# Antibody Fv variants against AB1gp38

The starting design was an antibody Fv modelled with all six CDR loops against a surface of helices and loops on AB1gp38.

Target sequence: MTQSYSKDEMKEKFLSGMRCLVDYWSKQAGSDKDKLEGLSHSILCMIDGVSSAMPCAIDLVLRPHPDDKQYHIDNEEQWVEDGMCINDDVYLHEGFYK

Starting design: VH: QVQLQESGPGLVKPSETLSLTCTVSGFSVSRQYWHWVRQAPGKGLEWLGVIYRRGSTTYNTPFTSRLTISVDTSKNQFSLKLSSVTAADTAVYYCAREKESYFDHWGQGTLVTVSS VL: EIVLTQSPDFQSVTPKEKVTITCRASQSVFLLLHWYQQKPDQSPKLLIKHTSTLQSGIPSRFSGSGSGTDFTLTINSLEAEDAATYYCQQTVSSPWTFGQGTKLEIK

A model of the two together, with the target as the first chain:
């Protein structure tokens, strides 16, 4: 039937995708570091939308606490702009190995 | 079930614009990253560029001034335009789907000849 | 730009022999090295992803190994249908690059 995915269905797809990637990379040849980096890269691929594990891409959006901006301004410190998406125009997975 | 098929003119005159379309079936063009690759006759594979899910692009250096890759989600297609072509642009052109940083599906390829 | 150099450029091989093709990268590509097979007048087909993982539907006589800068594609007991050109590809950084290709002929 034609229905949208529920939130619980999408959570399970994400978690199942991560578990599948752990299984995949645990079986690869190479050093432990090579495999951990490969796993990390593949998780970023899943987030960036170049994996079949998810039916869509995932935007990583920064959400600071609403009181943080004024606090940091008062202390002459940098602060995080609310709502910045850090993966909407750049591959995170492509930048991982640099 | 995923299929990619290139289409467009097989003959283009020098100095004109080569225009190709890749039609995607069995998968939404908006869900993945899509690439163009070409192969001159008797030569190897040359990566041309990619379009990302939000429409930004990255092109191989020699093509940055001449290449445009675009997506039409309503037709489930993505396209290539290469301007100011010469005989050196004669090649088989492939579209390809990126999955986890590799190409899991390729189109059949279409030969484009640049000739007077 | 990362340059991939394959060896040999060409090899004529008898069926049932073991074939080894190498790919050397100008800098580390970690495990992000993939192999494609291209038969005459056909599009490339993915054989091996992430250095050593066979793509679904690919015969087990194909295998891949390596890491960093030195990679190998091995075909155990070559079959006549394996006559093709083989390409390695790195996907660590843009521009993505391919090796120049290795053509295998069967005699």
């Amino acid at each position: 039937m034609t229905q949208s995915y529920s939130k619980d269905e999408m959570k399970e797809k994400f978690l199942s995708g991560m578990r599948c990637l752990v299984d995949y990379w645990s079986k690869q040849a190479g050093s432990d570091k090579d495999k951990l980096e490969g796993l990390s890269h593949s998780i970023l691929c899943m987030i960036d939308g170049v994996s079949s594990a998810m039916p869509c891409a995932i935007d990583l959006v920064l959400r600071p606490h609403p009181d943080d901006k004024q606090y940091h301004i008062d202390n002459e410190e940098q602060w995080v702009e609310d709502g910045m998406c850090i993966n909407d125009d750049v591959y995170l997975h492509e930048g991982f190995y640099k | 079930q995923v299929q990619l098929q290139e289409s467009g003119p097989g003959l283009v005159k020098p100095s004109e614009t080569l225009s190709l379309t890749c039609t995607v079936s069995g998968f939404s063009v908006s869900r993945q990253y899509w690439h163009w690759v070409r192969q001159a006759p008797g030569k190897g594979l040359e990566w041309l560029g990619v379009i990302y899910r939000r429409g930004s692009t990255t092109y191989n250096t020699p093509f940055t001034s001449r290449l445009t890759i675009s997506v039409d989600t309503s037709k489930n297609q993505f396209s290539l335009k290469l301007s100011s072509v010469t005989a050196a642009d004669t090649a088989v052109y492939y579209c390809a789907r990126e999955k986890e940083s590799y190409f899991d599906h390729w189109g059949q390829g279409t030969l484009v000849t640049v000739s007077s | 730009e990362i340059v991939l150099t394959q060896s040999p450029d060409f090899q004529s091989v008898t069926p049932k022999e073991k074939v080894t093709i190498t790919c050397r990268a100008s800098q580390s590509v970690f495990l992000l090295l993939h192999w494609y097979q291209q038969k005459p007048d056909q599009s490339p087909k993915l054989l091996i992803k992430h250095t050593s993982t066979l793509q679904s539907g690919i015969p087990s006589r194909f295998s891949g190994s390596g890491s960093g800068t030195d990679f190998t594609l091995t075909i155990n007991s070559l079959e006549a249908e394996d006559a093709a050109t083989y390409y390695c590809q790195q996907t660590v950084s843009s521009p993505w690059t391919f090796g120049q290709g290795t053509k295998l002929e069967i005699k």

All structures and effects on binding were computed predictions, and none was measured. Numbering runs sequentially along each chain and follows no antibody scheme. Binder residues are labelled heavy or light, and all others belong to the target.

The heavy chain lay mainly over the target's loops. Heavy Y33 hydrogen-bonded to the D48 backbone and rested against V50 and Y91, heavy E100 paired backbone to backbone with V50, and heavy R53 and heavy R54 both formed salt bridges with D59. On the other side, light F30, light L32 and light V92 gathered around Y97, while CDR-L2 met Y24, W25 and Q28. Each mutant was built on and compared with the working design, the best design up to that point.

1. Swapping in heavy K99E left the Fv a far stronger predicted binder. The lysine, in CDR-H3, had hydrogen-bonded to S52. Glutamate bonded to both the side chain and the backbone of S52 and lay against S51 and S52. A carboxylate can accept hydrogen bonds from hydroxyls and backbone amides, whereas lysine's ammonium only donates, which probably explains the better fit. Heavy E100 also gained a hydrogen bond to S42 and contact with C45, and heavy Y33 reached H93. The mutation was kept.

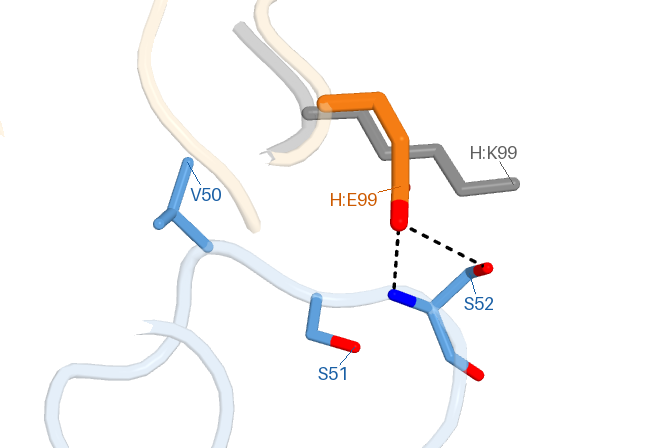
Heavy K99E, with the old side chain in gray, the new one in orange and target V50, S51 and S52 in blue. In every panel, a dashed line is a polar contact in that particular model; only those that persist from model to model count as bonds in the text.

2. For heavy S56I, the computed binding verdict was neutral. This CDR-H2 serine had only grazed D89 and Y91. Isoleucine made fuller contact with D89, but a hydrocarbon presumably had little to offer a charged aspartate. Serine stayed.

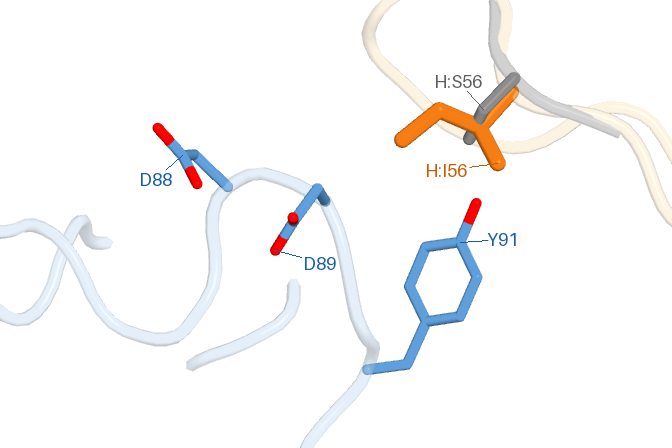
Heavy S56I beside target D88, D89 and Y91.

3. The heavy Y52R mutant was predicted to bind better. In CDR-H2, tyrosine had rested against Y91 and E94 and hydrogen-bonded to the latter. Arginine kept both neighbours and formed a salt bridge with E94. The charge pairing apparently outweighed the loss of contact between heavy Y33 and Y91, and the mutation joined the working design.

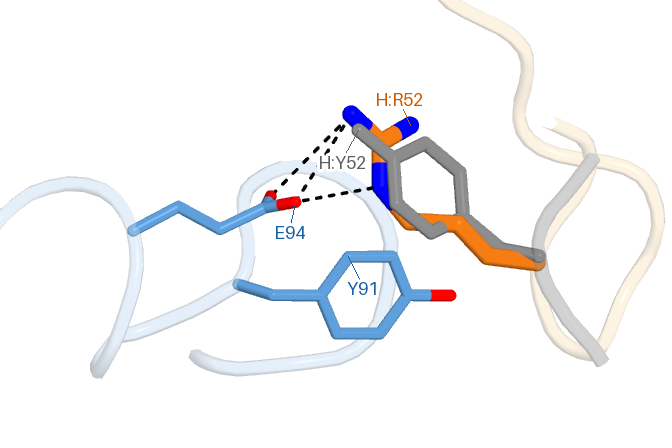
Heavy Y52R with target Y91 and E94.

4. Introducing light F30L made the Fv a weaker predicted binder. Both side chains touched Y97 from CDR-L1, so the contacts alone did not explain the drop. Leucine may have given up favorable ring-to-ring packing without supplying anything in its place. Phenylalanine was retained.

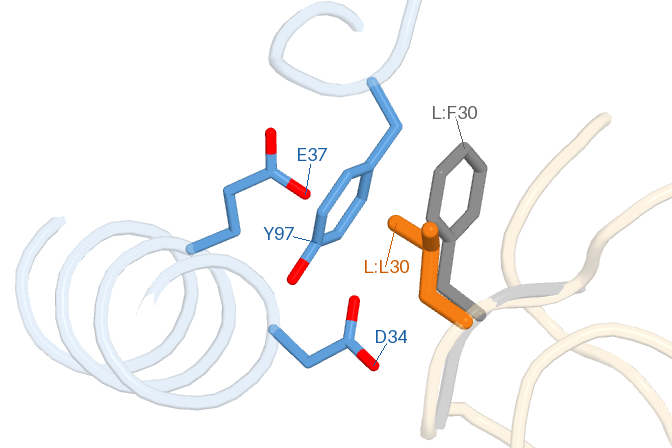
Light F30L near target D34, E37 and Y97.

5. The verdict on heavy R54K was neutral for predicted binding. Lysine preserved the salt bridge from CDR-H2 to D59, and heavy Y33 regained contact with Y91. Either positively charged side chain seemed able to serve here, and the working design kept arginine.

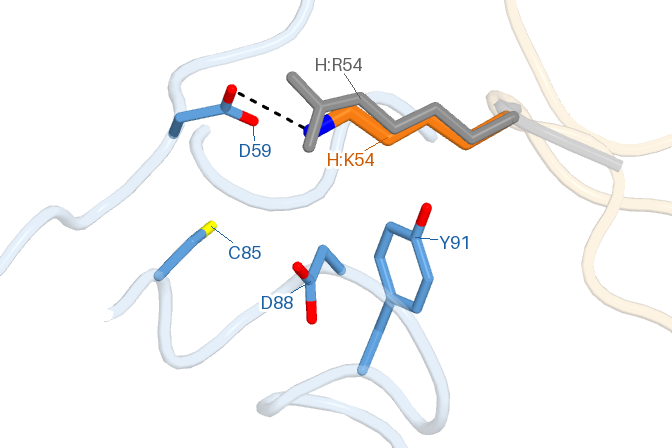
Heavy R54K among target D59, C85, D88 and Y91.

6. The light T53W mutant was expected to bind about equally well. Threonine in CDR-L2 had touched Y24 and hydrogen-bonded to Y24 and Q28. Tryptophan lost those bonds but spread across Y24, K27 and Q28, in what looked like an even trade of polar contacts for surface. It was not carried forward.

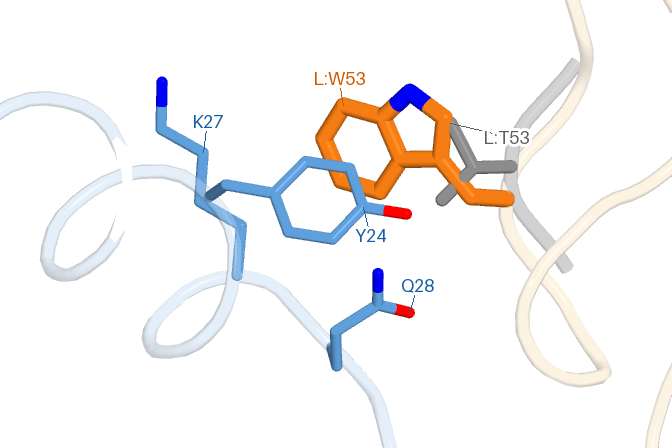
Light T53W alongside target Y24, K27 and Q28.

7. Swapping in light L31Q left an equally good predicted binder. The CDR-L1 side chain shifted its contact from D34 to W25. Elsewhere, heavy Y33 touched Y91 and heavy S56 hydrogen-bonded to the D89 backbone. These rearrangements brought no evident advantage, and leucine remained.

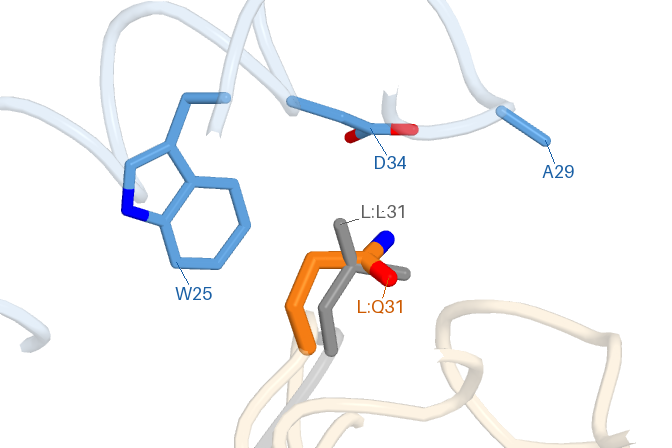
Light L31Q with target W25, A29 and D34.

8. For heavy R53F + heavy S101T + light T53G, the predicted binding verdict was favorable. Heavy R53 in CDR-H2 had held a salt bridge to D59, hydrogen bonds to Y91 and the backbones of D48 and N87, and packing against A57 and Y91. Phenylalanine simply lay against G49 and A57, small residues that may leave room for a flat ring. Heavy T101 in CDR-H3, like the serine before it, only skimmed H41 and H93. Light G53 gave up threonine's contacts with Y24 but bonded to Q28 through its backbone. Meanwhile light K49, a framework residue, met Y24, and light S52 and heavy Q32 gained hydrogen bonds to the backbones of A29 and S51, respectively. No single mutation could be credited, and all three entered the working design.

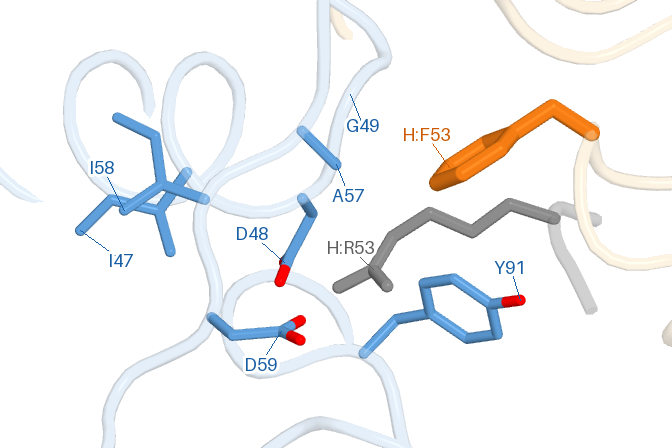
Heavy R53F amid target residues including D48, G49, A57, D59 and Y91.

9. The heavy S56M mutant was modelled as binding about equally well. Serine by now rested against Y91, and methionine did the same. The longer side chain found no additional partner and was not adopted.

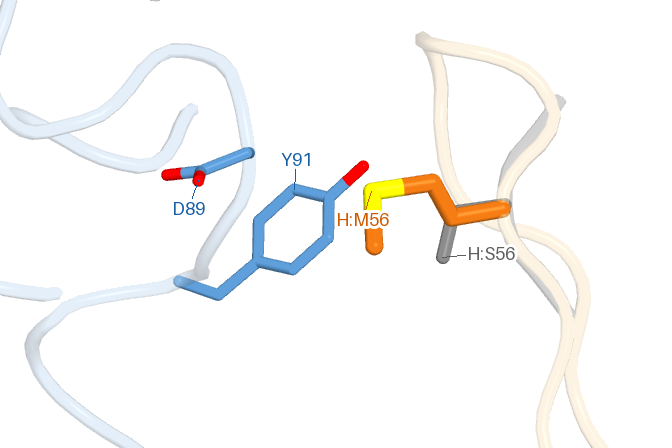
Heavy S56M next to target D89 and Y91.

10. Introducing heavy Q32D + heavy F53R + heavy E99P made the Fv a far weaker predicted binder. In CDR-H1, aspartate kept the hydrogen bond to the S51 backbone but lost the backbone pairing with G49 and the contact with V50. The restored arginine touched only A57 and did not recover its earlier salt bridge. Proline lost all of glutamate's contacts with S51 and S52 and merely brushed V50. Heavy Y33 also lost its bond to D48. Given mutant 1, removing the glutamate was a likely contributor, though the effects could not be separated. None of the three was kept.

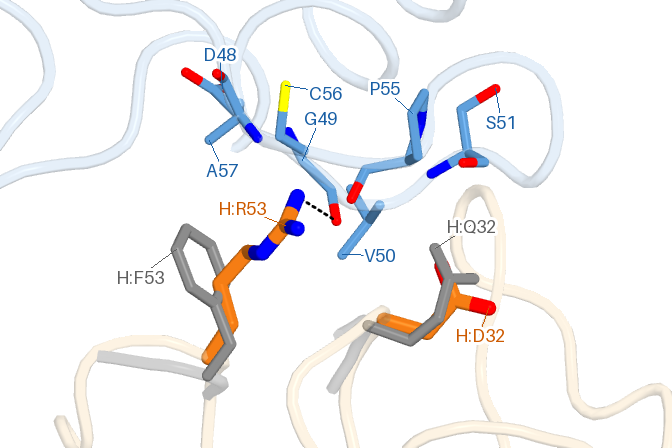
Heavy F53R and heavy Q32D with target residues including G49, V50, S51 and A57.

11. For heavy S56T, the modelled binding verdict was neutral. Threonine hydrogen-bonded to Y91 where serine had leaned against it. Taken with isoleucine and methionine, this suggested a tolerant position. The working design was unchanged.

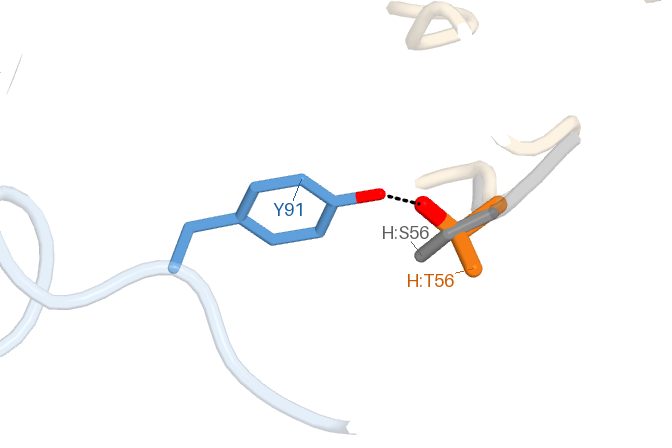
Heavy S56T beside target Y91.

12. The heavy Y33L mutant was predicted to bind worse. From CDR-H1, tyrosine had bonded to the D48 backbone and touched V50, Y91 and H93, whereas leucine reached only V50. Heavy Q32 lost its pairing with G49 and heavy E98 its contact with V50, although heavy F53 picked up D48 and Y91. Leucine probably lacked the reach and polar tip to stand in for tyrosine in these surroundings, and it was set aside.

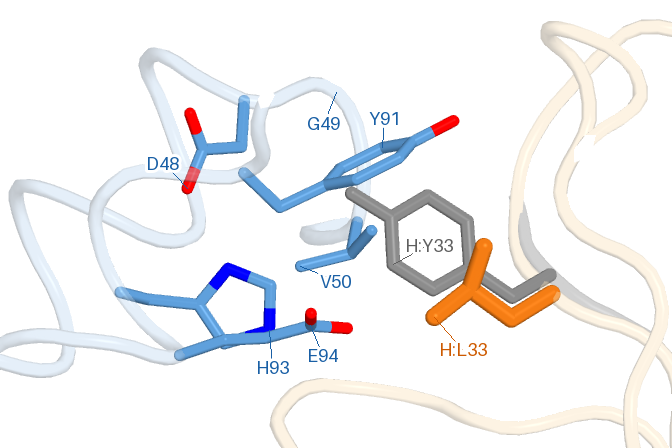
Heavy Y33L among target D48, G49, V50, Y91, H93 and E94.

13. Swapping in light F30K left predicted binding about as strong as before. Lysine stayed against Y97 and added a salt bridge to E37, while light L31 lost contact with W25. The new charge pair may have compensated for the missing ring, as leucine could not in mutant 4. Phenylalanine stayed.

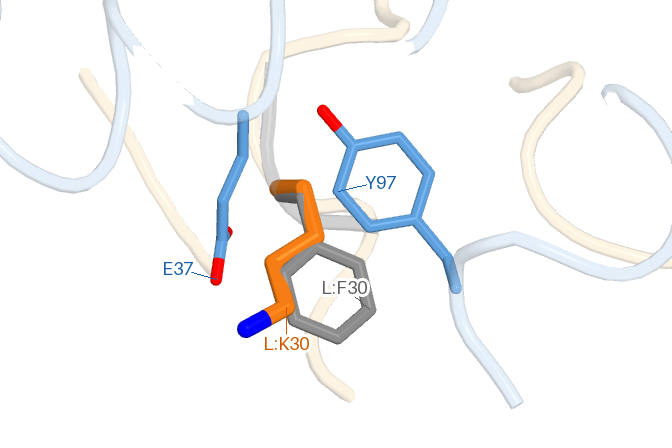
Light F30K with target E37 and Y97.

14. The computed binding verdict on heavy Y33T + heavy R52K + heavy E98S was neutral. Of tyrosine's partners, threonine kept only Y91. Lysine reproduced arginine's contact with Y91 and salt bridge to E94, and serine in CDR-H3 scarcely reached V50, which glutamate had lain against. Heavy E99 gained a hydrogen bond to S51, while heavy Q32 lost its bonds to G49 and S51 and light L31 left W25. The contacts did not explain why these losses cost so little, but heavy Y33 was evidently replaceable in this combination. The mutations were not carried forward.

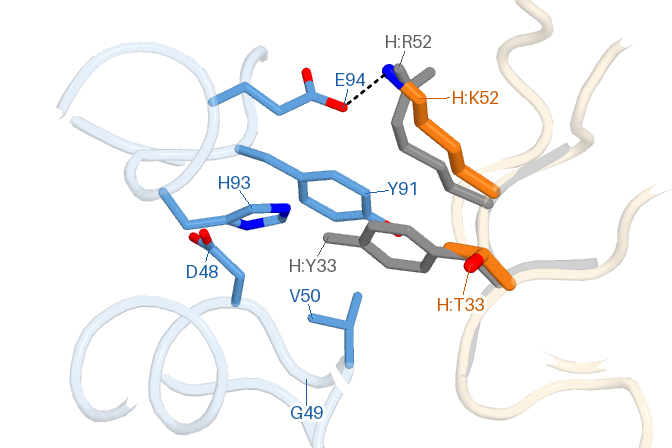
Heavy Y33T and heavy R52K near target D48, G49, V50, Y91, H93 and E94.

15. The heavy R31L mutant was expected to bind about equally well. Arginine in CDR-H1 had touched only P55, while leucine lay against G49, P55, C56 and A57. The wider contact brought no clear benefit, so arginine was retained.

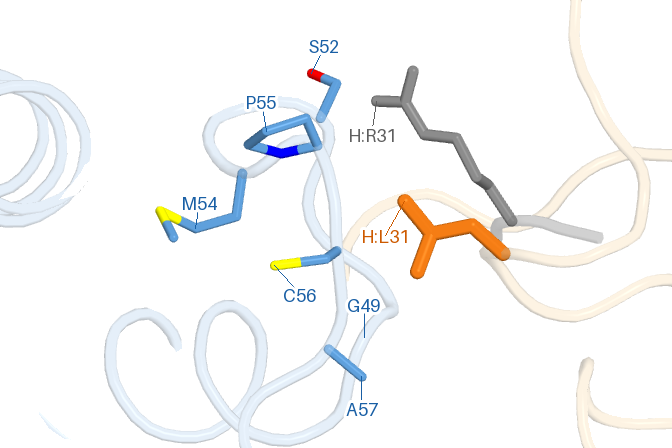
Heavy R31L with target residues including G49, P55, C56 and A57.

The best design overall was mutant 8, which carried heavy Y52R + heavy R53F + heavy K99E + heavy S101T + light T53G. It was predicted to bind far better than the starting design, and its interface was modelled with confidence.

Final design: VH: QVQLQESGPGLVKPSETLSLTCTVSGFSVSRQYWHWVRQAPGKGLEWLGVIRFRGSTTYNTPFTSRLTISVDTSKNQFSLKLSSVTAADTAVYYCAREEETYFDHWGQGTLVTVSS VL: EIVLTQSPDFQSVTPKEKVTITCRASQSVFLLLHWYQQKPDQSPKLLIKHTSGLQSGIPSRFSGSGSGTDFTLTINSLEAEDAATYYCQQTVSSPWTFGQGTKLEIK

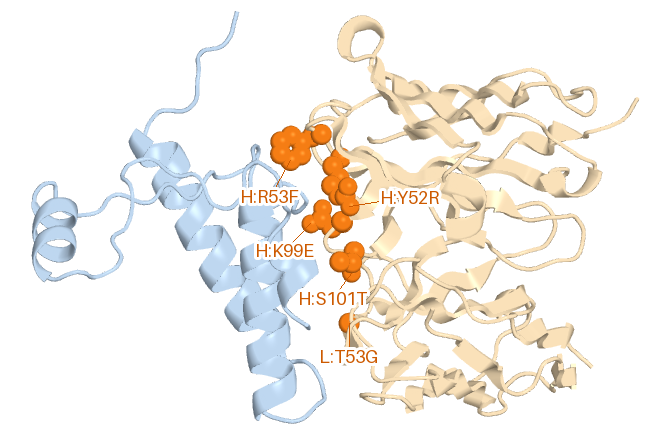
The final complex, with the target in pale blue, the binder in pale orange and the side chains that differ from the start as orange spheres.

The predictions favored a binder centred on the target stretch from D48 to S52. The clearest preference was for glutamate over lysine at heavy 99, accepting hydrogen bonds from S52, next to the backbone pairings of heavy E100 with V50 and heavy Q32 with G49. Positive side chains suited heavy 52, facing E94, and heavy 54, facing D59. Tyrosine suited heavy 33, where it spanned D48, V50, Y91 and H93, although one combination managed without it. Light 30 did best with either a ring against Y97 or a lysine that also reached E37. Phenylalanine at heavy 53, threonine at heavy 101 and glycine at light 53 were supported only as a set.

The predictions argued against leucine at heavy 33 or light 30, and strongly against heavy Q32D + heavy F53R + heavy E99P. Substitutions at heavy 31, heavy 56 and light 31, like added bulk at light 53, made little difference, so extra contact alone was a poor guide to predicted binding.